Mutating a nanobody against a Streptomyces cupin domain-containing protein

Target sequence: MRDEPRPDEPWSVLEPWEAVGARLVVDEPAVKCWIEEVLPGESRPPHTHRHPWITVVLSGADGESRTPDGTLIAAGTAVEGTVRFNQPQLPFSHCMTNTSDRLLKLVAIELRTAPAAEEDGR

Starting nanobody, numbered sequentially along the chain: QVQLQESGGGLVQPGGSLRLSCAASGSTFIIIVMGWYRQAPGKQRELVAAIRSDGSTDYADSVKGRFTISRDNAKNTVYLQMNSLKPEDTAVYYCTASGGGAFIPYWGQGTQVTVSS

In silico complex, binder last:
Amino acid sequence: MRDEPRPDEPWSVLEPWEAVGARLVVDEPAVKCWIEEVLPGESRPPHTHRHPWITVVLSGADGESRTPDGTLIAAGTAVEGTVRFNQPQLPFSHCMTNTSDRLLKLVAIELRTAPAAEEDGR
Amino acid sequence: QVQLQESGGGLVQPGGSLRLSCAASGSTFIIIVMGWYRQAPGKQRELVAAIRSDGSTDYADSVKGRFTISRDNAKNTVYLQMNSLKPEDTAVYYCTASGGGAFIPYWGQGTQVTVSS
Repeated sequence: MRDEPRPDEPWSVLEPWEAVGARLVVDEPAVKCWIEEVLPGESRPPHTHRHPWITVVLSGADGESRTPDGTLIAAGTAVEGTVRFNQPQLPFSHCMTNTSDRLLKLVAIELRTAPAAEEDGR
Repeated sequence: QVQLQESGGGLVQPGGSLRLSCAASGSTFIIIVMGWYRQAPGKQRELVAAIRSDGSTDYADSVKGRFTISRDNAKNTVYLQMNSLKPEDTAVYYCTASGGGAFIPYWGQGTQVTVSS
């Protein structure tokens, strides 16, 4: 599994992503925690959430979320200090873009208290 | 937390029409994008249509020309007018809304649409 796309490669050719953020900082059976920094105009590679997670906004920005095929599914503002529990219908795949002139910095805390949503062999 | 309540689903014959509604409540932020997904038994969930607060829209190719998404910003309510319905449109339809929370949409519980003669 690749953590980052090549700069000029269409992300539609990327293998499935299991890392929900850029830098893994806690790796325990019950919880994984990533730190993510997204510069203005940059996008996070497409990735798949298979467990519930908490998002903590360390530095806020405006942004968009799209399906792996590029269709817009969300837009808005991440406000510094926000803590959100995410209960999506899993598995949930998306690509996030920072559409503002500010640094977006997030912590993603993945809660691994139950088996992942059924995806055989994963 | 944002709460989404879908309504308007039901049983309809092929060629018929339905209008779905979804009202969002409990938001502490301006809702920027609202949309509809659907999931048929044994299939992946797919985006049907999305609409931004400025009125711009996006549709899945399979529904273009037959479905129309609209919204009432004052009521935080999104609508899906579904015309010329086909058996392939049978699915649970889920409402979505977003505007905060790290760009992850909020989801409704879904409403069943069944197109059958």

All structures and outcomes here are computed predictions, and none has been checked in the lab.

1. Following S98D/I104Y, the complex showed impaired predicted binding, so the starting design remained the template. In CDR3, S98 had sat against target A74 and hydrogen-bonded to the A75 backbone, while I104 lay against target W53, R84, F92 and H94. The variant could not be placed reliably. A charge in the serine's place or a bulky ring at 104 could each have been responsible.

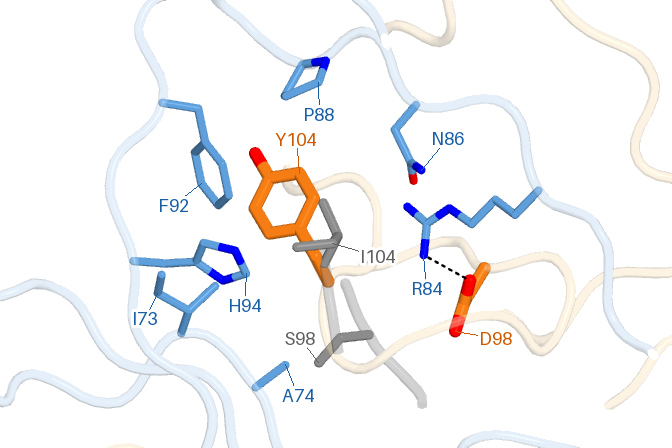
S98D/I104Y near target A74, R84 and F92, with old side chains gray, new ones orange and target residues blue. Throughout, dashed lines are the polar contacts of just the one model drawn; the text counts only contacts that most of the models share.

2. The I32V/V33A variant was predicted to perform worse than the template. Both original CDR1 residues had touched target A75, and V33 also reached A74. Shortening them left no dependable pose, perhaps because target alanines offer so little side chain that the binder has to supply the reach.

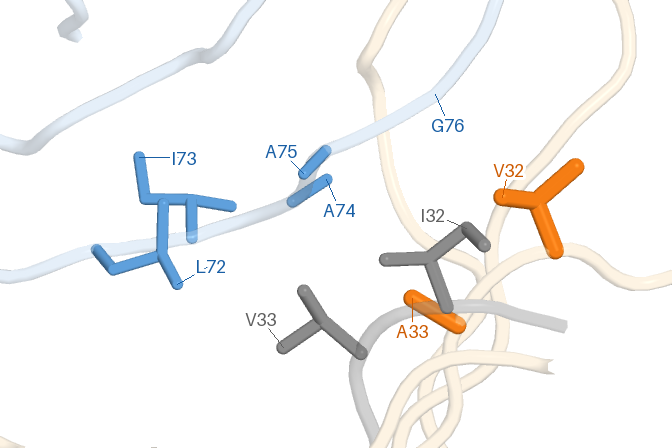
I32V/V33A beside target A74 and A75.

3. Introducing I30P/A50T gave a large predicted improvement in binding, and this became the template. Position 30 in CDR1 made no stable contact before or after. In CDR2, A50 had made none either, but T50 nestled against target L72 and hydrogen-bonded to its backbone. Threonine suits such a spot, carrying both a methyl and a hydroxyl. Binder V33 also gained L72, although F103 lost a backbone hydrogen bond to target S65 and I104 left H94. T50 looked the likelier cause, but P30 may have helped by stiffening its loop.

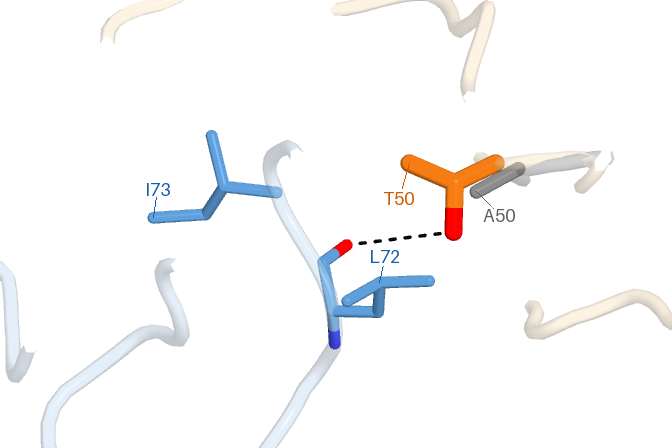
A50T with target L72 and I73.

4. Set against the template, I32T/F103T was a weaker predicted binder. T32 kept the contact with target A75, so the visible damage was in CDR3. F103 had spread across target D62, G63, G76, T77, A78, M96 and L104, whereas threonine reached only G63 and E64. A new backbone hydrogen bond from binder A102 to target T77 apparently could not make up for the ring.

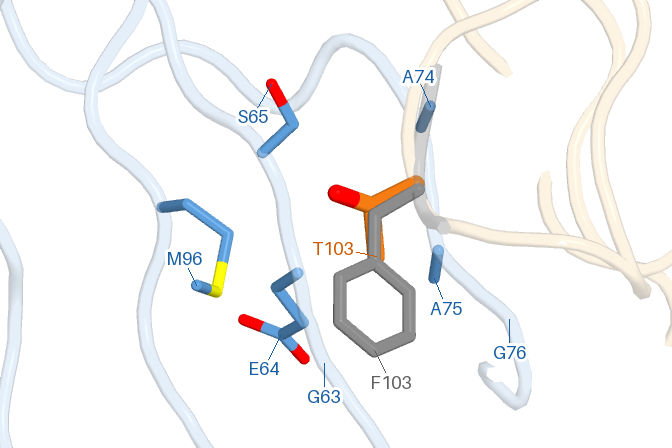
F103T among target G63, E64, G76 and M96.

5. After A102P/I104M, predicted affinity was higher, and both CDR3 mutations joined the template. A102 had only grazed the target, while P102 rested on its T55 and R84. M104 kept the contact with target W53 and the backbone hydrogen bond to R84, and traded packing against R84 for P88 and F92. Proline may have steadied the loop while flexible methionine fitted between the aromatics, though their effects were not separated. Binder G101 also moved its backbone hydrogen bond from target R84 to T77, and framework R45 gained one to Q89.

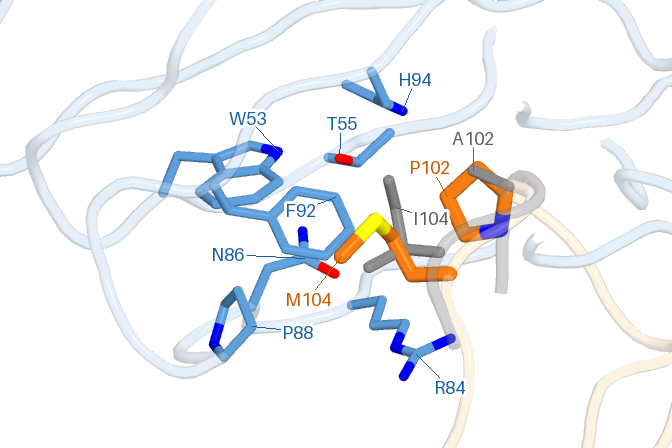
A102P/I104M with target W53, T55, R84, P88 and F92.

6. With I32Y/M104I, the modelled complex showed severely impaired binding. Y32 lay on target G76 instead of A75, and the restored isoleucine at 104 regained packing on target R84 but lost P88. Framework Q39 and R45 also lost their hydrogen bonds to target Q89. This fitted a preference for methionine at 104, but the tyrosine could equally have caused the drop.

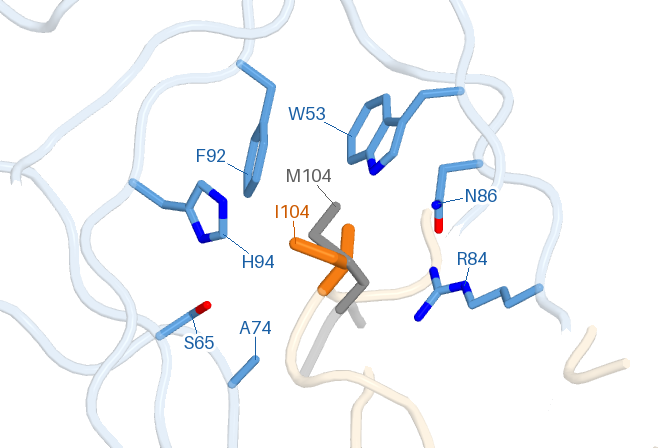
M104I with target W53, R84 and F92.

7. I32R/G99A performed far worse than the template in the prediction. R32 still touched target A75 and added G76. G99 in CDR3 had formed backbone-to-backbone hydrogen bonds with target A75 and T77, but alanine lost them and merely brushed A75. Such close backbone pairing may leave no room for even a methyl group.

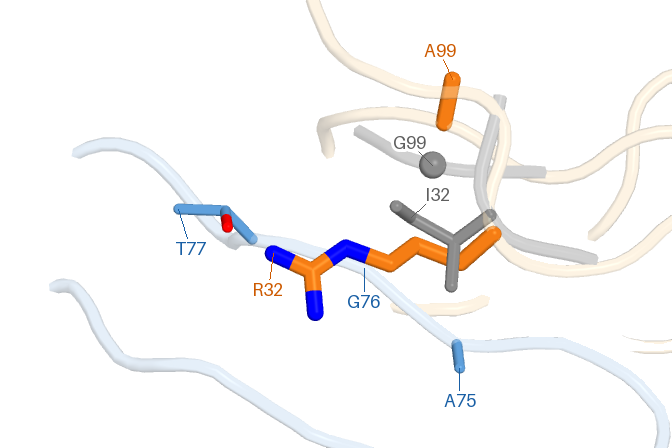
I32R/G99A along target A75, G76 and T77.

8. Introducing R52N/S98N brought a steep decline in predicted binding, with no trustworthy pose. R52 in CDR2 had formed a salt bridge with target E64, despite lying near the like-charged R66, and neutral asparagine cannot replace that. N98 meanwhile put a larger group where serine had met the target's A75 backbone. Either change might have been enough.

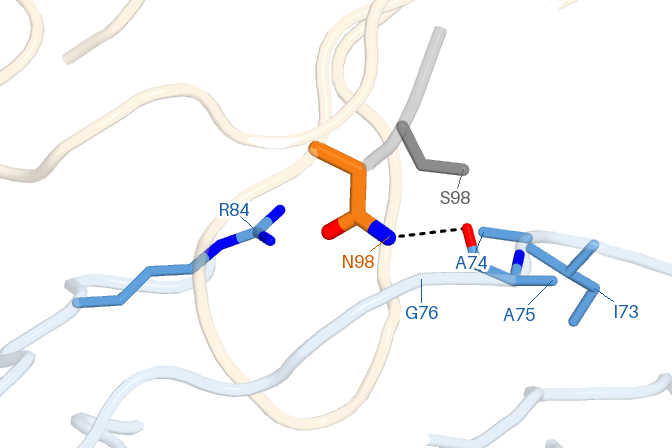
S98N near target A74, A75 and G76.

9. Compared with the template, I32N/G101A was a weaker binder in the model. Polar N32 only skimmed target A75 through T77, where isoleucine had sat firmly on A75. In CDR3, A101 picked up target A78 but gave up the glycine's backbone hydrogen bond to T77. The extra methyl contact seemed a poor exchange for those losses.

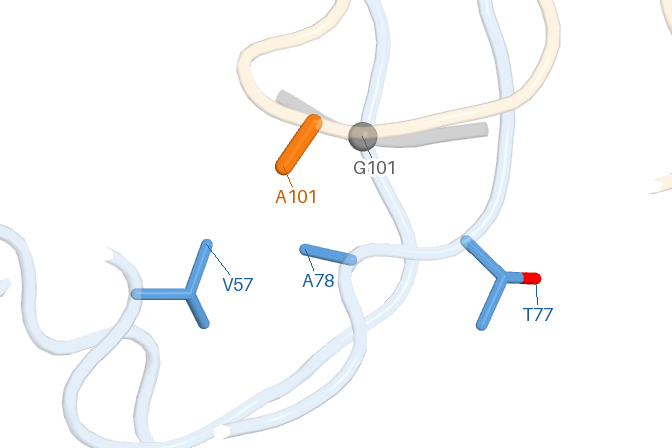
G101A with target V57, T77 and A78.

10. After G100R/F103N, the computed affinity was lower. G100 had hardly touched the target, and arginine reached its V79 and hydrogen-bonded to T82. N103, however, contacted only target H94 in place of the broad patch under phenylalanine. Binder P102 shifted from target T55 and R84 to G63 and S65, suggesting that the loop had rearranged without its aromatic anchor. Any benefit from R100 was hidden.

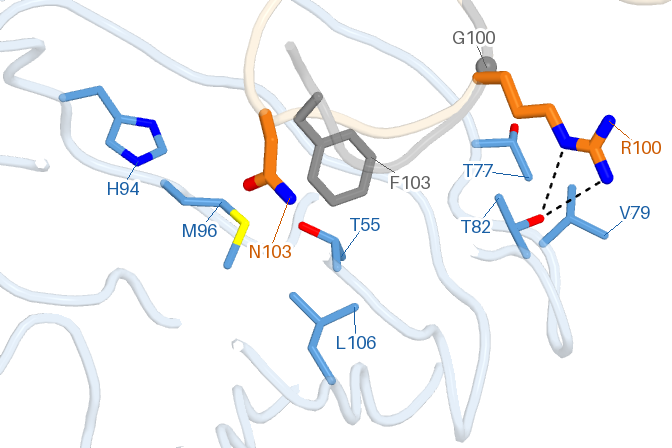
G100R/F103N with target V79, T82, H94 and M96.

11. Following T57A/D58E, the complex showed improved predicted binding, and this CDR2 pair was carried into the template. Position 57 had no lasting target contact in either form. E58 kept the aspartate's salt bridge with target R66, moved its packing from T71 to L72 and added a hydrogen bond to the L72 backbone. The extra methylene plausibly let the same charge reach more partners, though A57 may have contributed indirectly.

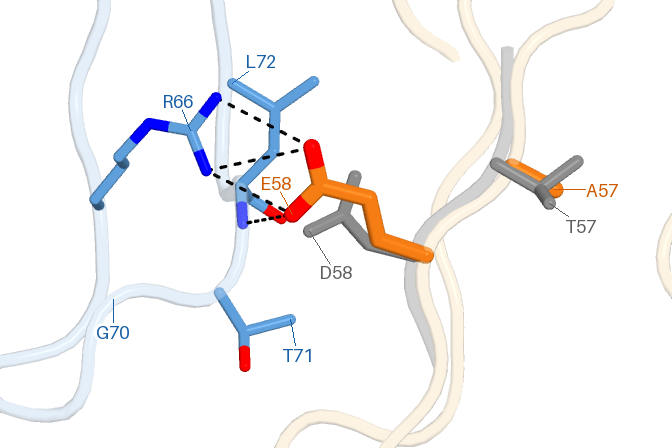
T57A/D58E near target R66, T71 and L72.

12. V33L/P102I was predicted to do far worse than the template. L33 kept target L72 and A74 but exchanged A75 for I73, while I102 kept target T55 and R84 but lost V57. Binder T50 also lost its hydrogen bond to target L72, and framework Q44 and R45 lost their packing on P91 and Q89. The larger side chains may have nudged the whole nanobody out of register.

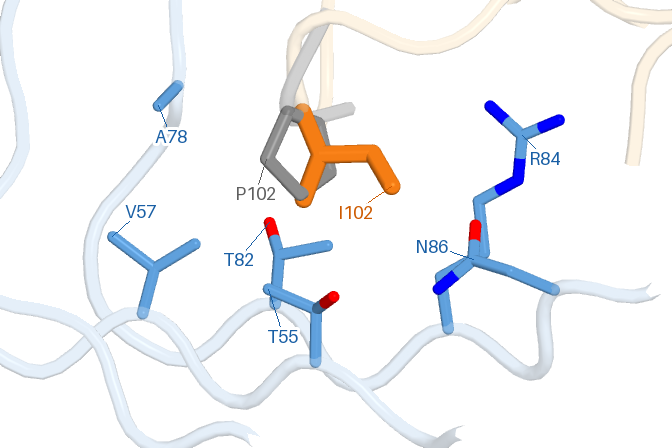
P102I with target T55, V57 and R84.

13. Introducing V33D/F103M gave a sharp fall in predicted binding, and the model found no convincing placement. Aspartate put a charge where valine had met the target's nonpolar L72, A74 and A75. Methionine kept position 103 hydrophobic but lacked the flat ring. The charge seemed the likelier cause of the lost pose, since more drastic replacements of F103 had retained one.

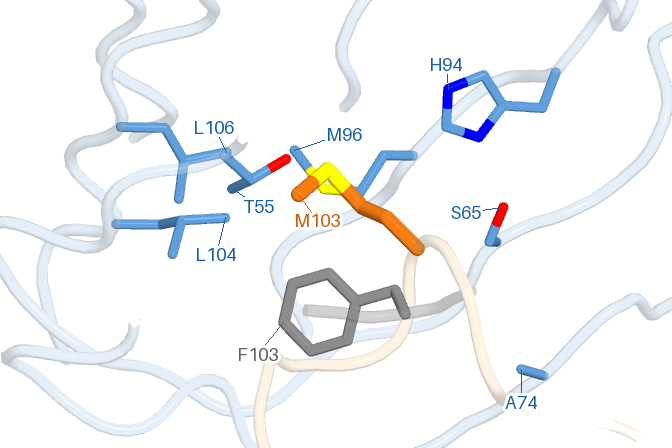
F103M with target S65, H94, M96 and L104.

14. Against the template, T50K/S98K was a much weaker predicted binder, again without a reliable pose. Both original residues had used small hydroxyl side chains to sit close to the target backbone, T50 at L72 and S98 at A75. Long, charged lysines probably fitted poorly there. Position 98 had now lost the pose with acidic, neutral and basic replacements, pointing to size more than charge, although each had a partner mutation.

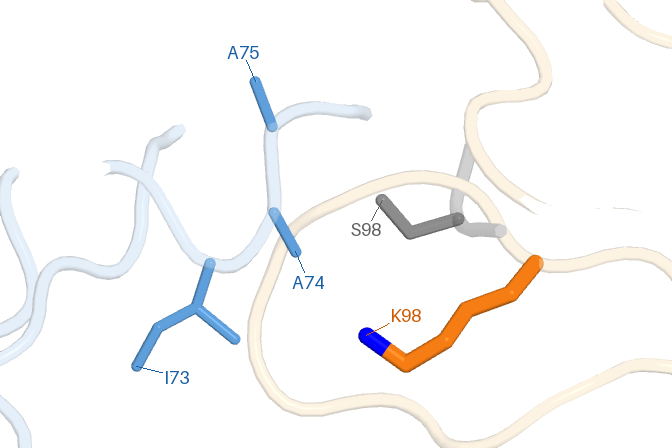
S98K beside target I73, A74 and A75.

15. After P105Q/Y106D, the expected affinity was lower. At the end of CDR3, Q105 kept the proline's contacts with target I73 and R84 and added a hydrogen bond to the I73 backbone. D106 replaced tyrosine's packing on target R84 with a salt bridge. However, framework Q39, Q44 and R45 lost contacts with target Q89 and P91. The polar gains may not have covered those losses and the cost of shedding water.

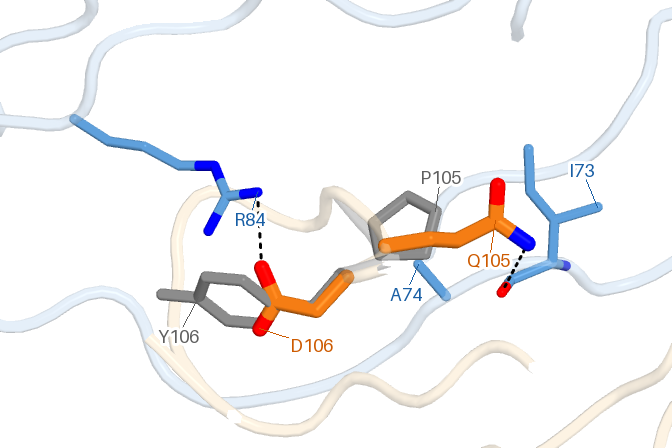
P105Q/Y106D with target I73, A74 and R84.

16. With R52V/P102E, the complex showed heavily impaired predicted binding. V52 lost the salt bridge to target E64 and only grazed L72. E102 formed a salt bridge with target R84 but left T55 and V57, and the framework hydrogen bonds to target Q89 went too. Once more, an acid paired with R84 did not rescue a variant that lost contacts elsewhere.

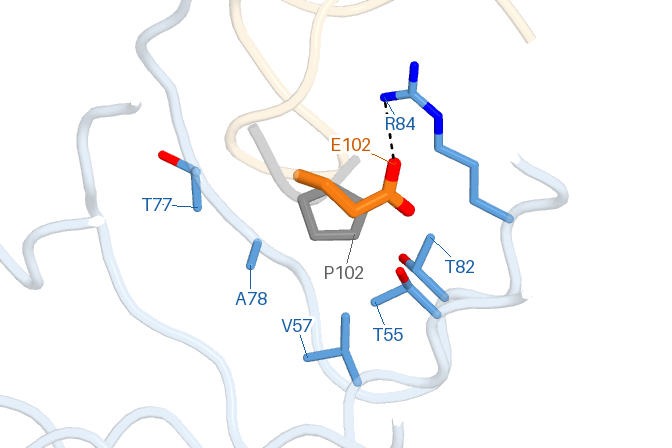
P102E with target T55, V57 and R84.

The best design overall was variant 11, carrying I30P/A50T/T57A/D58E/A102P/I104M. It was predicted to bind far better than the start, with a confidently modelled interface.

Final sequence: QVQLQESGGGLVQPGGSLRLSCAASGSTFPIIVMGWYRQAPGKQRELVATIRSDGSAEYADSVKGRFTISRDNAKNTVYLQMNSLKPEDTAVYYCTASGGGPFMPYWGQGTQVTVSS

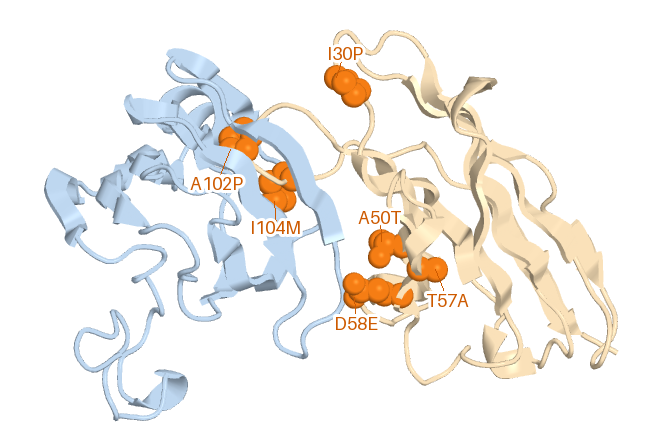
The final complex, with the target pale blue, the binder pale orange and side chains that differ from the start as orange spheres.

Since every variant changed two positions, the preferences for single residues are inferences. The predictions favor a close fit along the target's L72 to T77 stretch. On the binder, that means compact hydrophobics at I32 and V33, small hydroxyl side chains at T50 and S98, and glycines at 99 and 101 that allow backbone pairing. Further along CDR3, they favor proline at 102 against target T55, V57 and R84, phenylalanine at 103 over the patch around G63, A78 and M96, and methionine at 104 against W53, P88 and F92. Binder P105 and Y106 complete the contacts with target I73 and R84.

The favored charges are in CDR2, with R52 facing target E64 and E58 facing R66, while framework Q39, Q44 and R45 hold the target's Q89 and P91. The predictions argue against enlarging binder positions 98 or 99, resizing or charging 33, removing the ring at 103 or the charge at 52, and trading existing packing for a salt bridge to target R84.